The starting design was a 116-residue nanobody, modelled against an antitoxin from Fusobacterium. Residues are numbered sequentially along each chain, not by an antibody scheme.

Target: MVLKFHYIKNKNNIFQSCEVNEKYKFISFYLHNPIDCKNFLKFTKKALEENLKKDISGEAVAAELDIEENKIIIYDIDTYFDGDEPDELLEIKKEDLIYILDRWIKFLEKPITDENYEEIFEMEDPVVKVLKDGKYVII

Starting design: QLQLVESGGGLVQAGGSMRLSCAASGTEKILIMGWHRQAPGKQRELVAKIRGEVLTYDDSVKGRFTISRDNTKNTVYLQMNSLKVEDTAVYYCAALGLGEFIDTYWGQGTQVTVSS

A model of the two together, with the target as the first chain:
């Protein structure tokens, strides 16, 4: 999985953006929380580090900590509200998401002095599963 | 924090109509609001929801049920028409609140009984 932290210019606004391989888009959706993004992400990072029983879901995607398997399961927030089995889910190691969150928070805290500044880095691929005929298939 | 207060419900004959109301009080913004139901011996299932301007219905209620929102009162309505015996369930109002965290809030539930 390749992640890019960079800036997008939209009219008179400059904002931080995370690009990722399309297959792993739920990671980008999780990082792009429009509500008090830094405080949410800092608290999520703490909750993961301490195995706290908190709902760490974002606005676009749900996120569930599996303590036994030491992983985070990420899927569509509408599916979470519906109580349905997700058609697509992403599984990432807890430590890998903590690292991404730490790095993303630091990027969000950087003063914007160079609009062309970017960070490109590689992580181990998360597992993406799709529901087919009542069974999850890795894709 | 959110509190959900449900009203409506009760006994109705098949082919009849009923309206459920759910008032949300509190300071959190609401991302999604809607209705689930649980029939005896079944799992809780989505009936209808609102997210922004998007309305979603379970296939079993499309064309018979209408969800609507009064944004000035933080209140969601479920208009249930052409009721069937299989609509008999406990109906739960639900909301996803956007505070510092996402939280799911549930009403107490209201019984809807459709008699033949």
């Amino acid at each position: 999985m390749v992640l890019k932290f960079h800036y997008i210019k939209n009219k008179n606004n400059i904002f931080q953006s995370c690009e990722v391989n399309e297959k792993y888009k739920f990671i980008s959706f999780y990082l792009h929380n429009p509500i008090d993004c830094k405080n949410f992400l800092k608290f999520t990072k703490k909750a993961l580090e301490e195995n706290l029983k908190k709902d760490i879901s974002g606005e676009a995607v749900a996120a569930e900590l599996d303590i036994e398997e030491n992983k985070i399961i990420i899927y569509d927030i509408d599916t979470y509200f519906d109580g349905d089995e997700p058609d697509e889910l992403l599984e990432i190691k807890k430590e890998d998401l903590i690292y991404i969150l730490d790095r993303w928070i630091k990027f969000l805290e950087k003063p914007i002095t160079d609009e062309n500044y970017e960070e490109i880095f590689e992580m181990e691929d998360p597992v993406v599963k799709v529901l087919k005929d009542g069974k999850y298939v890795i894709i | 924090q959110l509190q959900l207060v449900e009203s409506g419900g009760g006994l109705v004959q098949a082919g009849g109509s009923m309206r459920l109301s759910c008032a949300a009080s509190g300071t959190e913004k609401i991302l999604i609001m809607g209705w689930h139901r649980q029939a005896p011996g079944k799992q809780r299932e989505l009936v209808a929801k609102i997210r922004g301007e998007v309305l979603t219905y379970d296939d079993s209620v499309k064309g018979r049920f209408t969800i609507s929102r009064d944004n000035t009162k933080n209140t969601v309505y479920l208009q249930m028409n052409s009721l069937k015996v299989e609509d008999t369930a406990v109906y739960y109002c639900a909301a996803l609140g956007l505070g510092e965290f996402i939280d799911t809030y549930w009403g107490q539930g209201t019984q809807v009984t459709v008699s033949s």

All structures were predicted, and every outcome came from comparing computed interfaces, not from measurement.

The binder surrounded the target's helical Phe81 with Ile32, Lys49, Ala94, Leu96 and the framework residues His36 and Leu46. In CDR2, Lys49 formed salt bridges with target Asp78 and Asp82, and Arg51 with Asp78. CDR3 reached target Ile35, Phe43 and the loop around Ser57.

The first trial, L98R/I102T/T104L, changed CDR3, where Leu98 lay against target Ile35, Ile102 covered Ser57 and Gly58, and Thr104 grazed Tyr80. The predicted effect on binding was favorable, and this became the template, the design carried forward. Arg98 hydrogen-bonded to target Asn33, leaned on Phe40 and paired with Glu59. Thr102 bonded to the backbone of target Asp55 and Ser57, and Leu104 met Phe81. Polar groups may have suited the loops, but no edit could be credited alone.

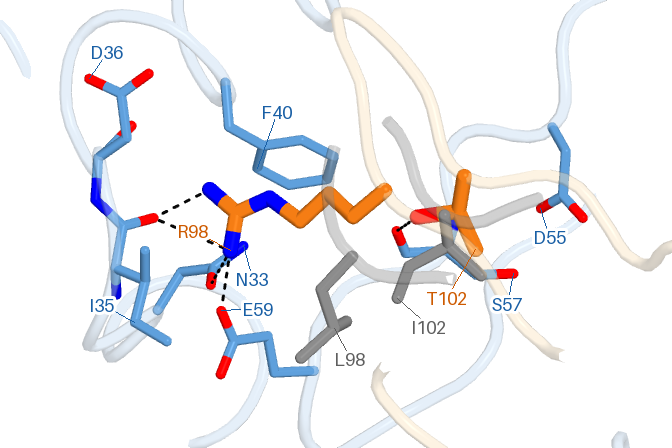
I102T and L98R, old side chains gray and new ones orange, with target Asn33, Phe40, Asp55, Ser57 and Glu59 in blue. Dashes in these pictures mark polar contacts in a single prediction; some don't hold up in repeat predictions, and the text doesn't count them.

R51A/R98M/T102Y replaced two of those new residues along with Arg51, which held target Asp78 and the Glu59 backbone. Introducing these edits greatly decreased predicted affinity. Ala51 made no lasting contact, Met98 settled on target Ile35, and Tyr102 bonded to Asn33 instead of the loop backbone. Lost salt bridges and backbone bonds probably outweighed the tyrosine's broad packing.

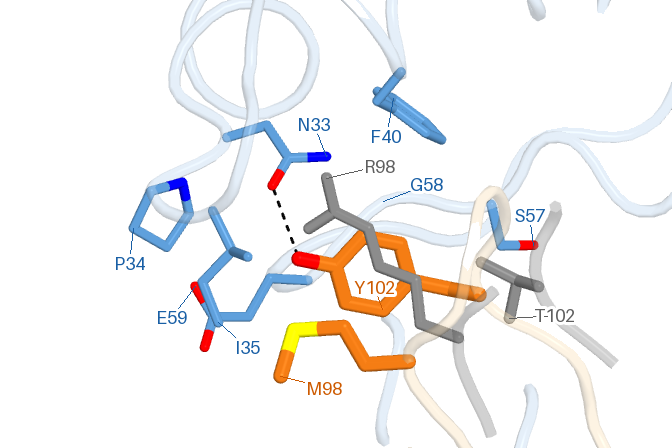
T102Y and R98M with target Asn33, Ile35, Phe40 and Glu59.

K29F changed a CDR1 lysine resting on target Ile35. Carrying it, the nanobody was predicted to bind more strongly, and it became the template. Phe29 touched the same isoleucine, plausibly as a better hydrophobic partner, although binder Thr102 lost its backbone bond to target Asp55.

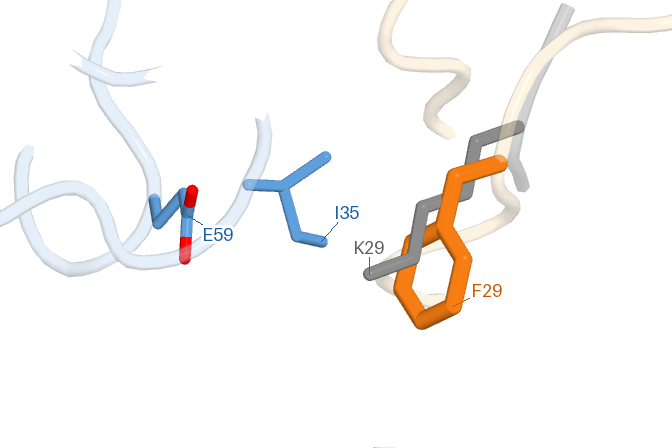
K29F with target Ile35 and Glu59.

F29S exchanged that ring on target Ile35 for a small polar group. The computed effect was unfavorable. Ser29 had no consistent partner, suggesting that reaching Ile35 mattered.

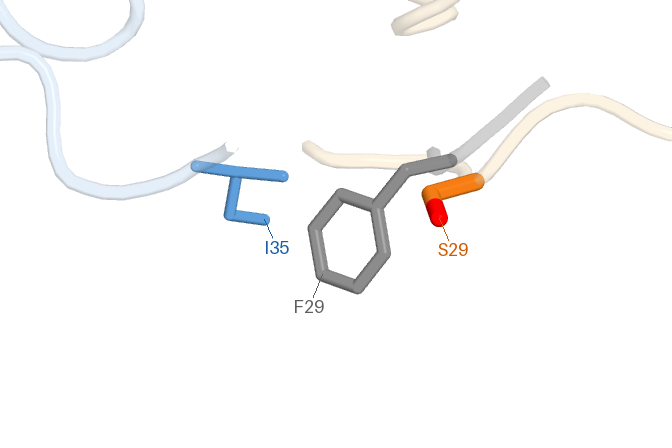
F29S with target Ile35.

T102V replaced the threonine that sat against target Ser57 and bonded to its backbone. The edit sharply lowered predicted affinity. Val102 lay along target Ser57, Gly58 and Glu59 without that bond, binder Phe29 and Arg98 lost packing, and binder Asp103 approached the likewise negative target Asp55. Since valine has nearly threonine's shape, the missing hydroxyl was the likely cause.

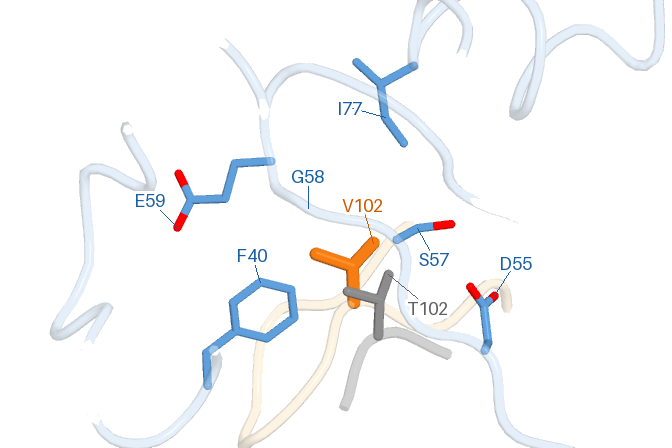
T102V with target Asp55, Ser57, Gly58 and Glu59.

In L31I/M33V/G97A, the outgoing Leu31 touched target Glu59, Met33 brushed Phe81, and Gly97 had no regular partner. The variant was expected to bind much like the template, which was retained. Its contacts were unchanged, so these positions apparently tolerated modest substitutions.

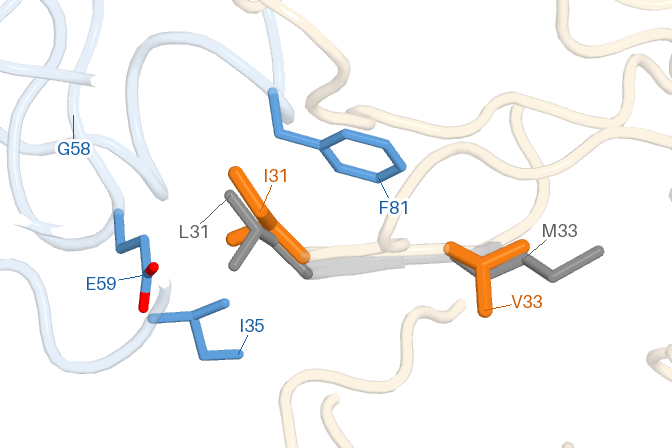
L31I and M33V with target Glu59 and Phe81.

F101P removed a CDR3 ring lodged among target Phe43, Ala47, Lys54 and Ile56. The prediction was strongly unfavorable. Pro101 reached only target Phe43 and Asp55, and binder Asp103 again neared Asp55. Proline probably could not fill this largely hydrophobic patch, and may also have bent the loop.

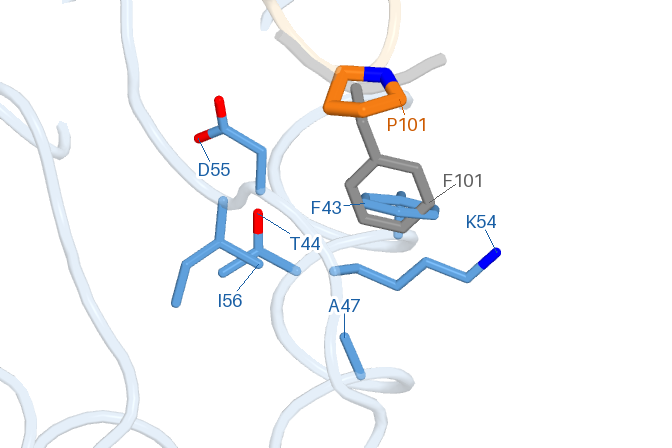
F101P with target Phe43, Ala47, Lys54 and Ile56.

R98Q altered the arginine that bonded to target Asn33 and lay across Phe40 and Glu59. Introducing it decreased modelled affinity. Gln98 only skimmed that surface, suggesting that arginine's length, its charge near Glu59, or both were useful.

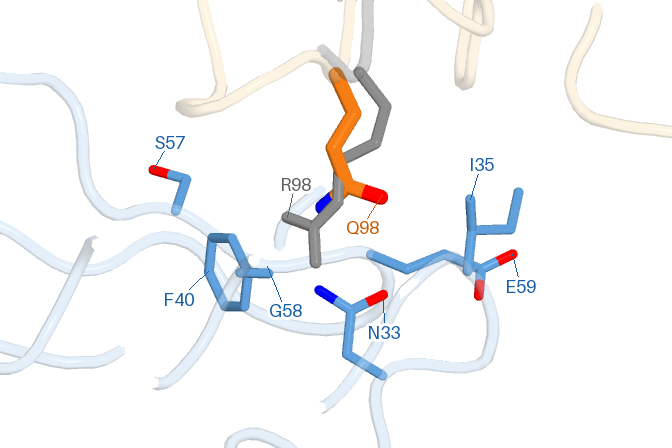
R98Q with target Asn33, Phe40 and Glu59.

F29I/F101G/T102V changed the residues on target Ile35, the Phe43 patch and Ser57, respectively. This nanobody was predicted to be a weaker binder than the template. Ile29 left its partner, Gly101 merely grazed target Phe40, and Val102 lacked the Ser57 bond, all plausible costs. The contacts did not explain why the drop was smaller than with T102V alone.

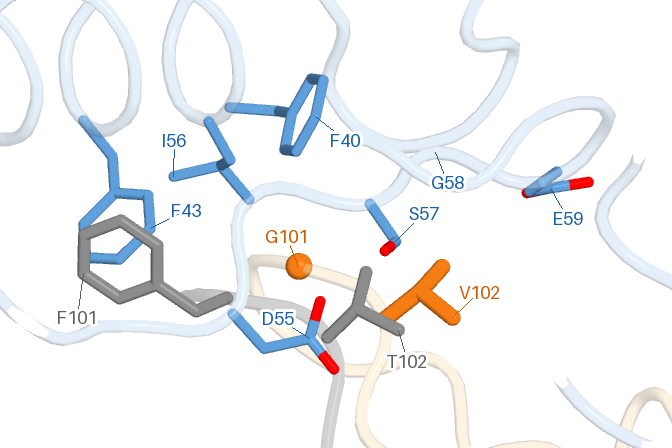
T102V and F101G with target Phe40, Phe43, Ile56 and Ser57.

M33L/G34E/E100Q edited two CDR1 residues at the fringe of target Phe81, plus Glu100, which rested on Phe43. The computed effect was highly unfavorable. The binder could not be placed reliably, so no new contacts could be read. One possibility was that a glutamate had no room where Gly34 had been, but that edit was never tested alone.

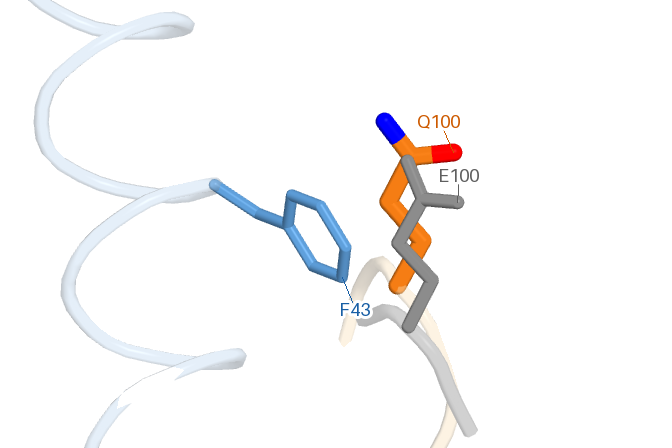
E100Q with target Phe43, the variant laid onto the template's pose.

F29M/E100Y/T102H replaced side chains touching target Ile35, Phe43 and Ser57. Together the edits cut predicted affinity steeply. Tyr100 added contacts with target Asp36 and Asn39, but Met29 disengaged, His102 lacked the Ser57 bond, and binder Arg51 and Arg98 lost hydrogen bonds too. The added surface seemingly could not make up for these losses.

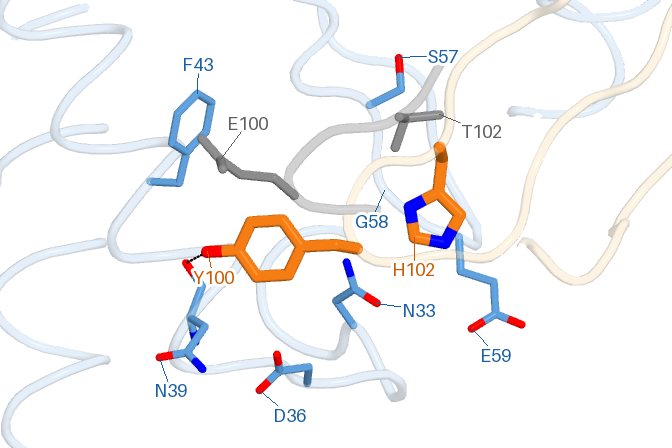
T102H and E100Y with target Asp36, Asn39, Phe43 and Ser57.

T102G stripped away the side chain at target Ser57. Without it, the nanobody was expected to bind far more weakly than the template. Gly102 scarcely reached target Asp55, while binder Arg98 and Phe101 came off target Phe40 and Phe43, respectively. Threonine therefore seemed to position its CDR3 neighbors as well as itself.

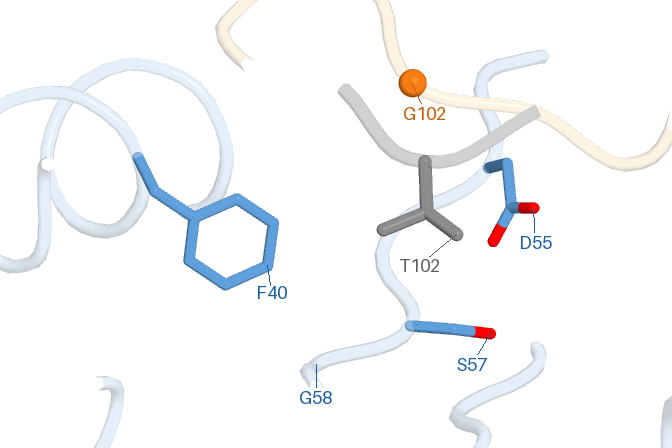
T102G with target Phe40, Asp55, Ser57 and Gly58.

E100D shortened the acidic residue beside target Phe43. It had no appreciable predicted effect, and the template stayed. Asp100 kept the contact, so the extra methylene appeared dispensable.

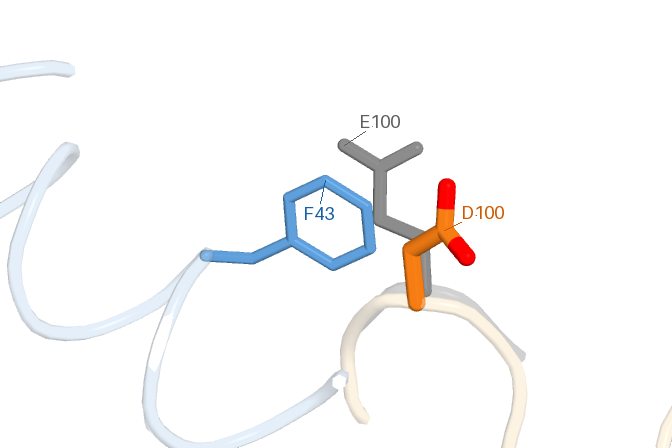
E100D with target Phe43.

M33W/R98T/T102N changed the methionine near target Phe81 and the residues bonded to Asn33 and Ser57. Introducing the set greatly reduced computed affinity. Trp33 still only brushed Phe81, and Thr98 shifted to target Ile35. Asn102 bonded to the backbone of target Ser57 and Gly58, yet binder Asp103 drew close to target Asp55. The lost arginine and that repulsion may both have contributed.

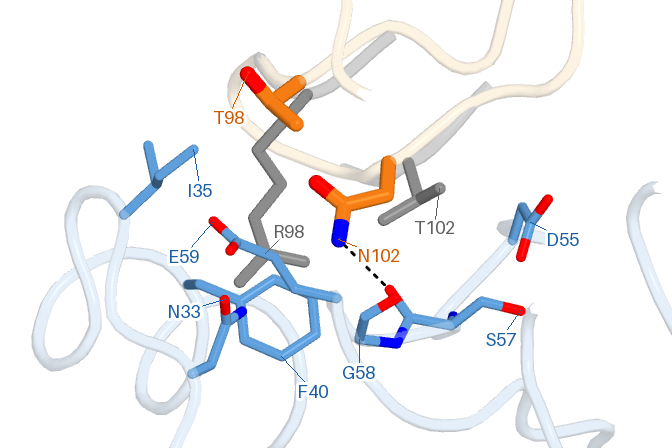
R98T and T102N with target Asn33, Ile35, Ser57 and Gly58.

F29V/L96V/L104F swapped hydrophobic residues: Phe29 on target Ile35, Leu96 on Ile77 and Tyr80, and Leu104 on Phe81. The variant was predicted to bind about as well as the template and was not kept. Val29 held Ile35, while Val96 and Phe104 both met Tyr80 and Phe81. These sites seemed to accept other nonpolar shapes, though gains and losses could have cancelled.

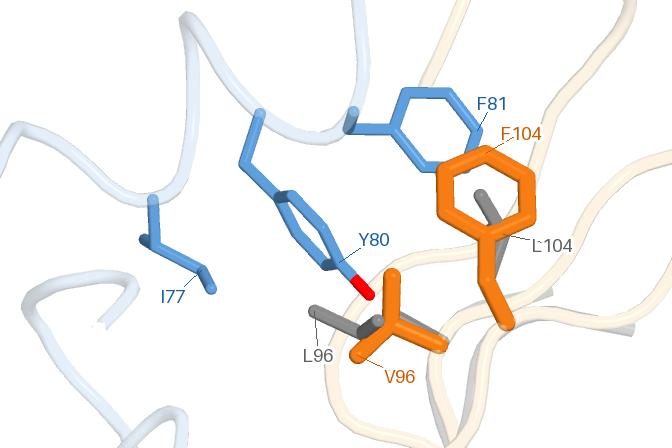
L96V and L104F with target Ile77, Tyr80 and Phe81.

L31I/G97A/D103R edited Leu31, on target Glu59, along with Gly97 and Asp103, neither of which had a stable contact. Carrying these edits, the nanobody was predicted to be a stronger binder and became the template. Ile31 stayed on Glu59, and Ala97 and Arg103 found no lasting partner, but Thr102 now lay against target Asp55 and regained its backbone bond there. L31I and G97A had changed little alongside M33V, which pointed toward D103R without isolating it. Reversing that charge may have let CDR3 settle nearer the acidic Asp55.

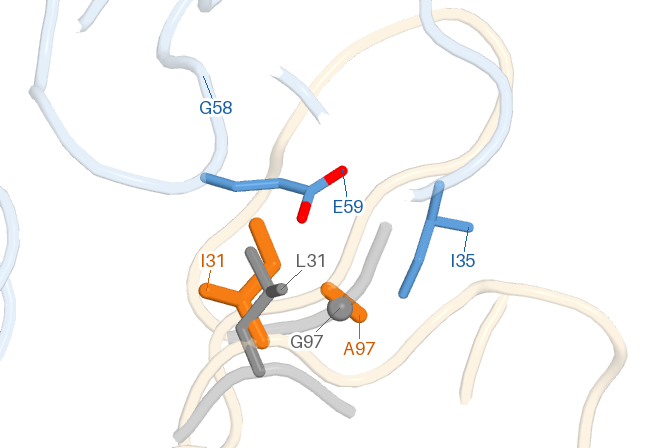
L31I and G97A with target Ile35, Gly58 and Glu59.

That design was the best overall. It carried K29F/L31I/G97A/L98R/I102T/D103R/T104L, had a confidently modelled interface, and was predicted to bind far better than the starting design.

Final design: QLQLVESGGGLVQAGGSMRLSCAASGTEFIIIMGWHRQAPGKQRELVAKIRGEVLTYDDSVKGRFTISRDNTKNTVYLQMNSLKVEDTAVYYCAALARGEFTRLYWGQGTQVTVSS

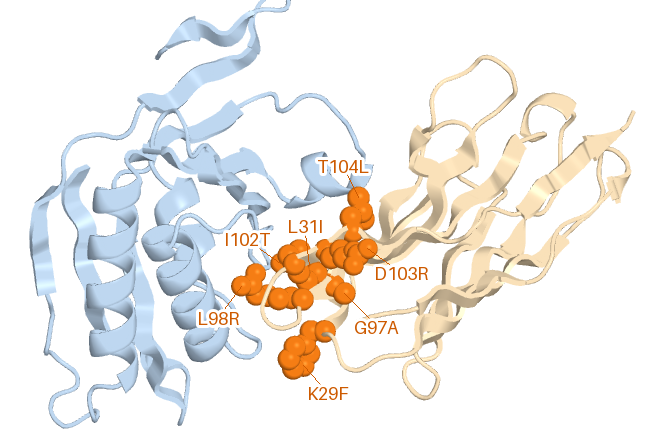
The final complex, target pale blue and binder pale orange, with side chains that differ from the start as orange spheres.

Overall, the predictions favored a binder that enclosed target Phe81 with mostly nonpolar side chains at positions 32, 46, 94, 96 and 104, helped by His36, and met target Asp78 and Asp82 with the positive pair Lys49 and Arg51. Much of that core was never varied, so its role was inferred from contacts. Single edits gave firmer support for threonine at 102 to bond with the target's Ser57 backbone, phenylalanine at 101 to fill the Phe43 patch, a long arginine at 98 beside Phe40, and phenylalanine at 29 against Ile35. Binder positions 31, 33, 97 and 100 appeared to tolerate conservative changes. The predictions argued against replacing Thr102 or shrinking residues 98 and 101 and, more tentatively, against a large charged residue at 34 or a negative charge at 103, near the target's Asp55.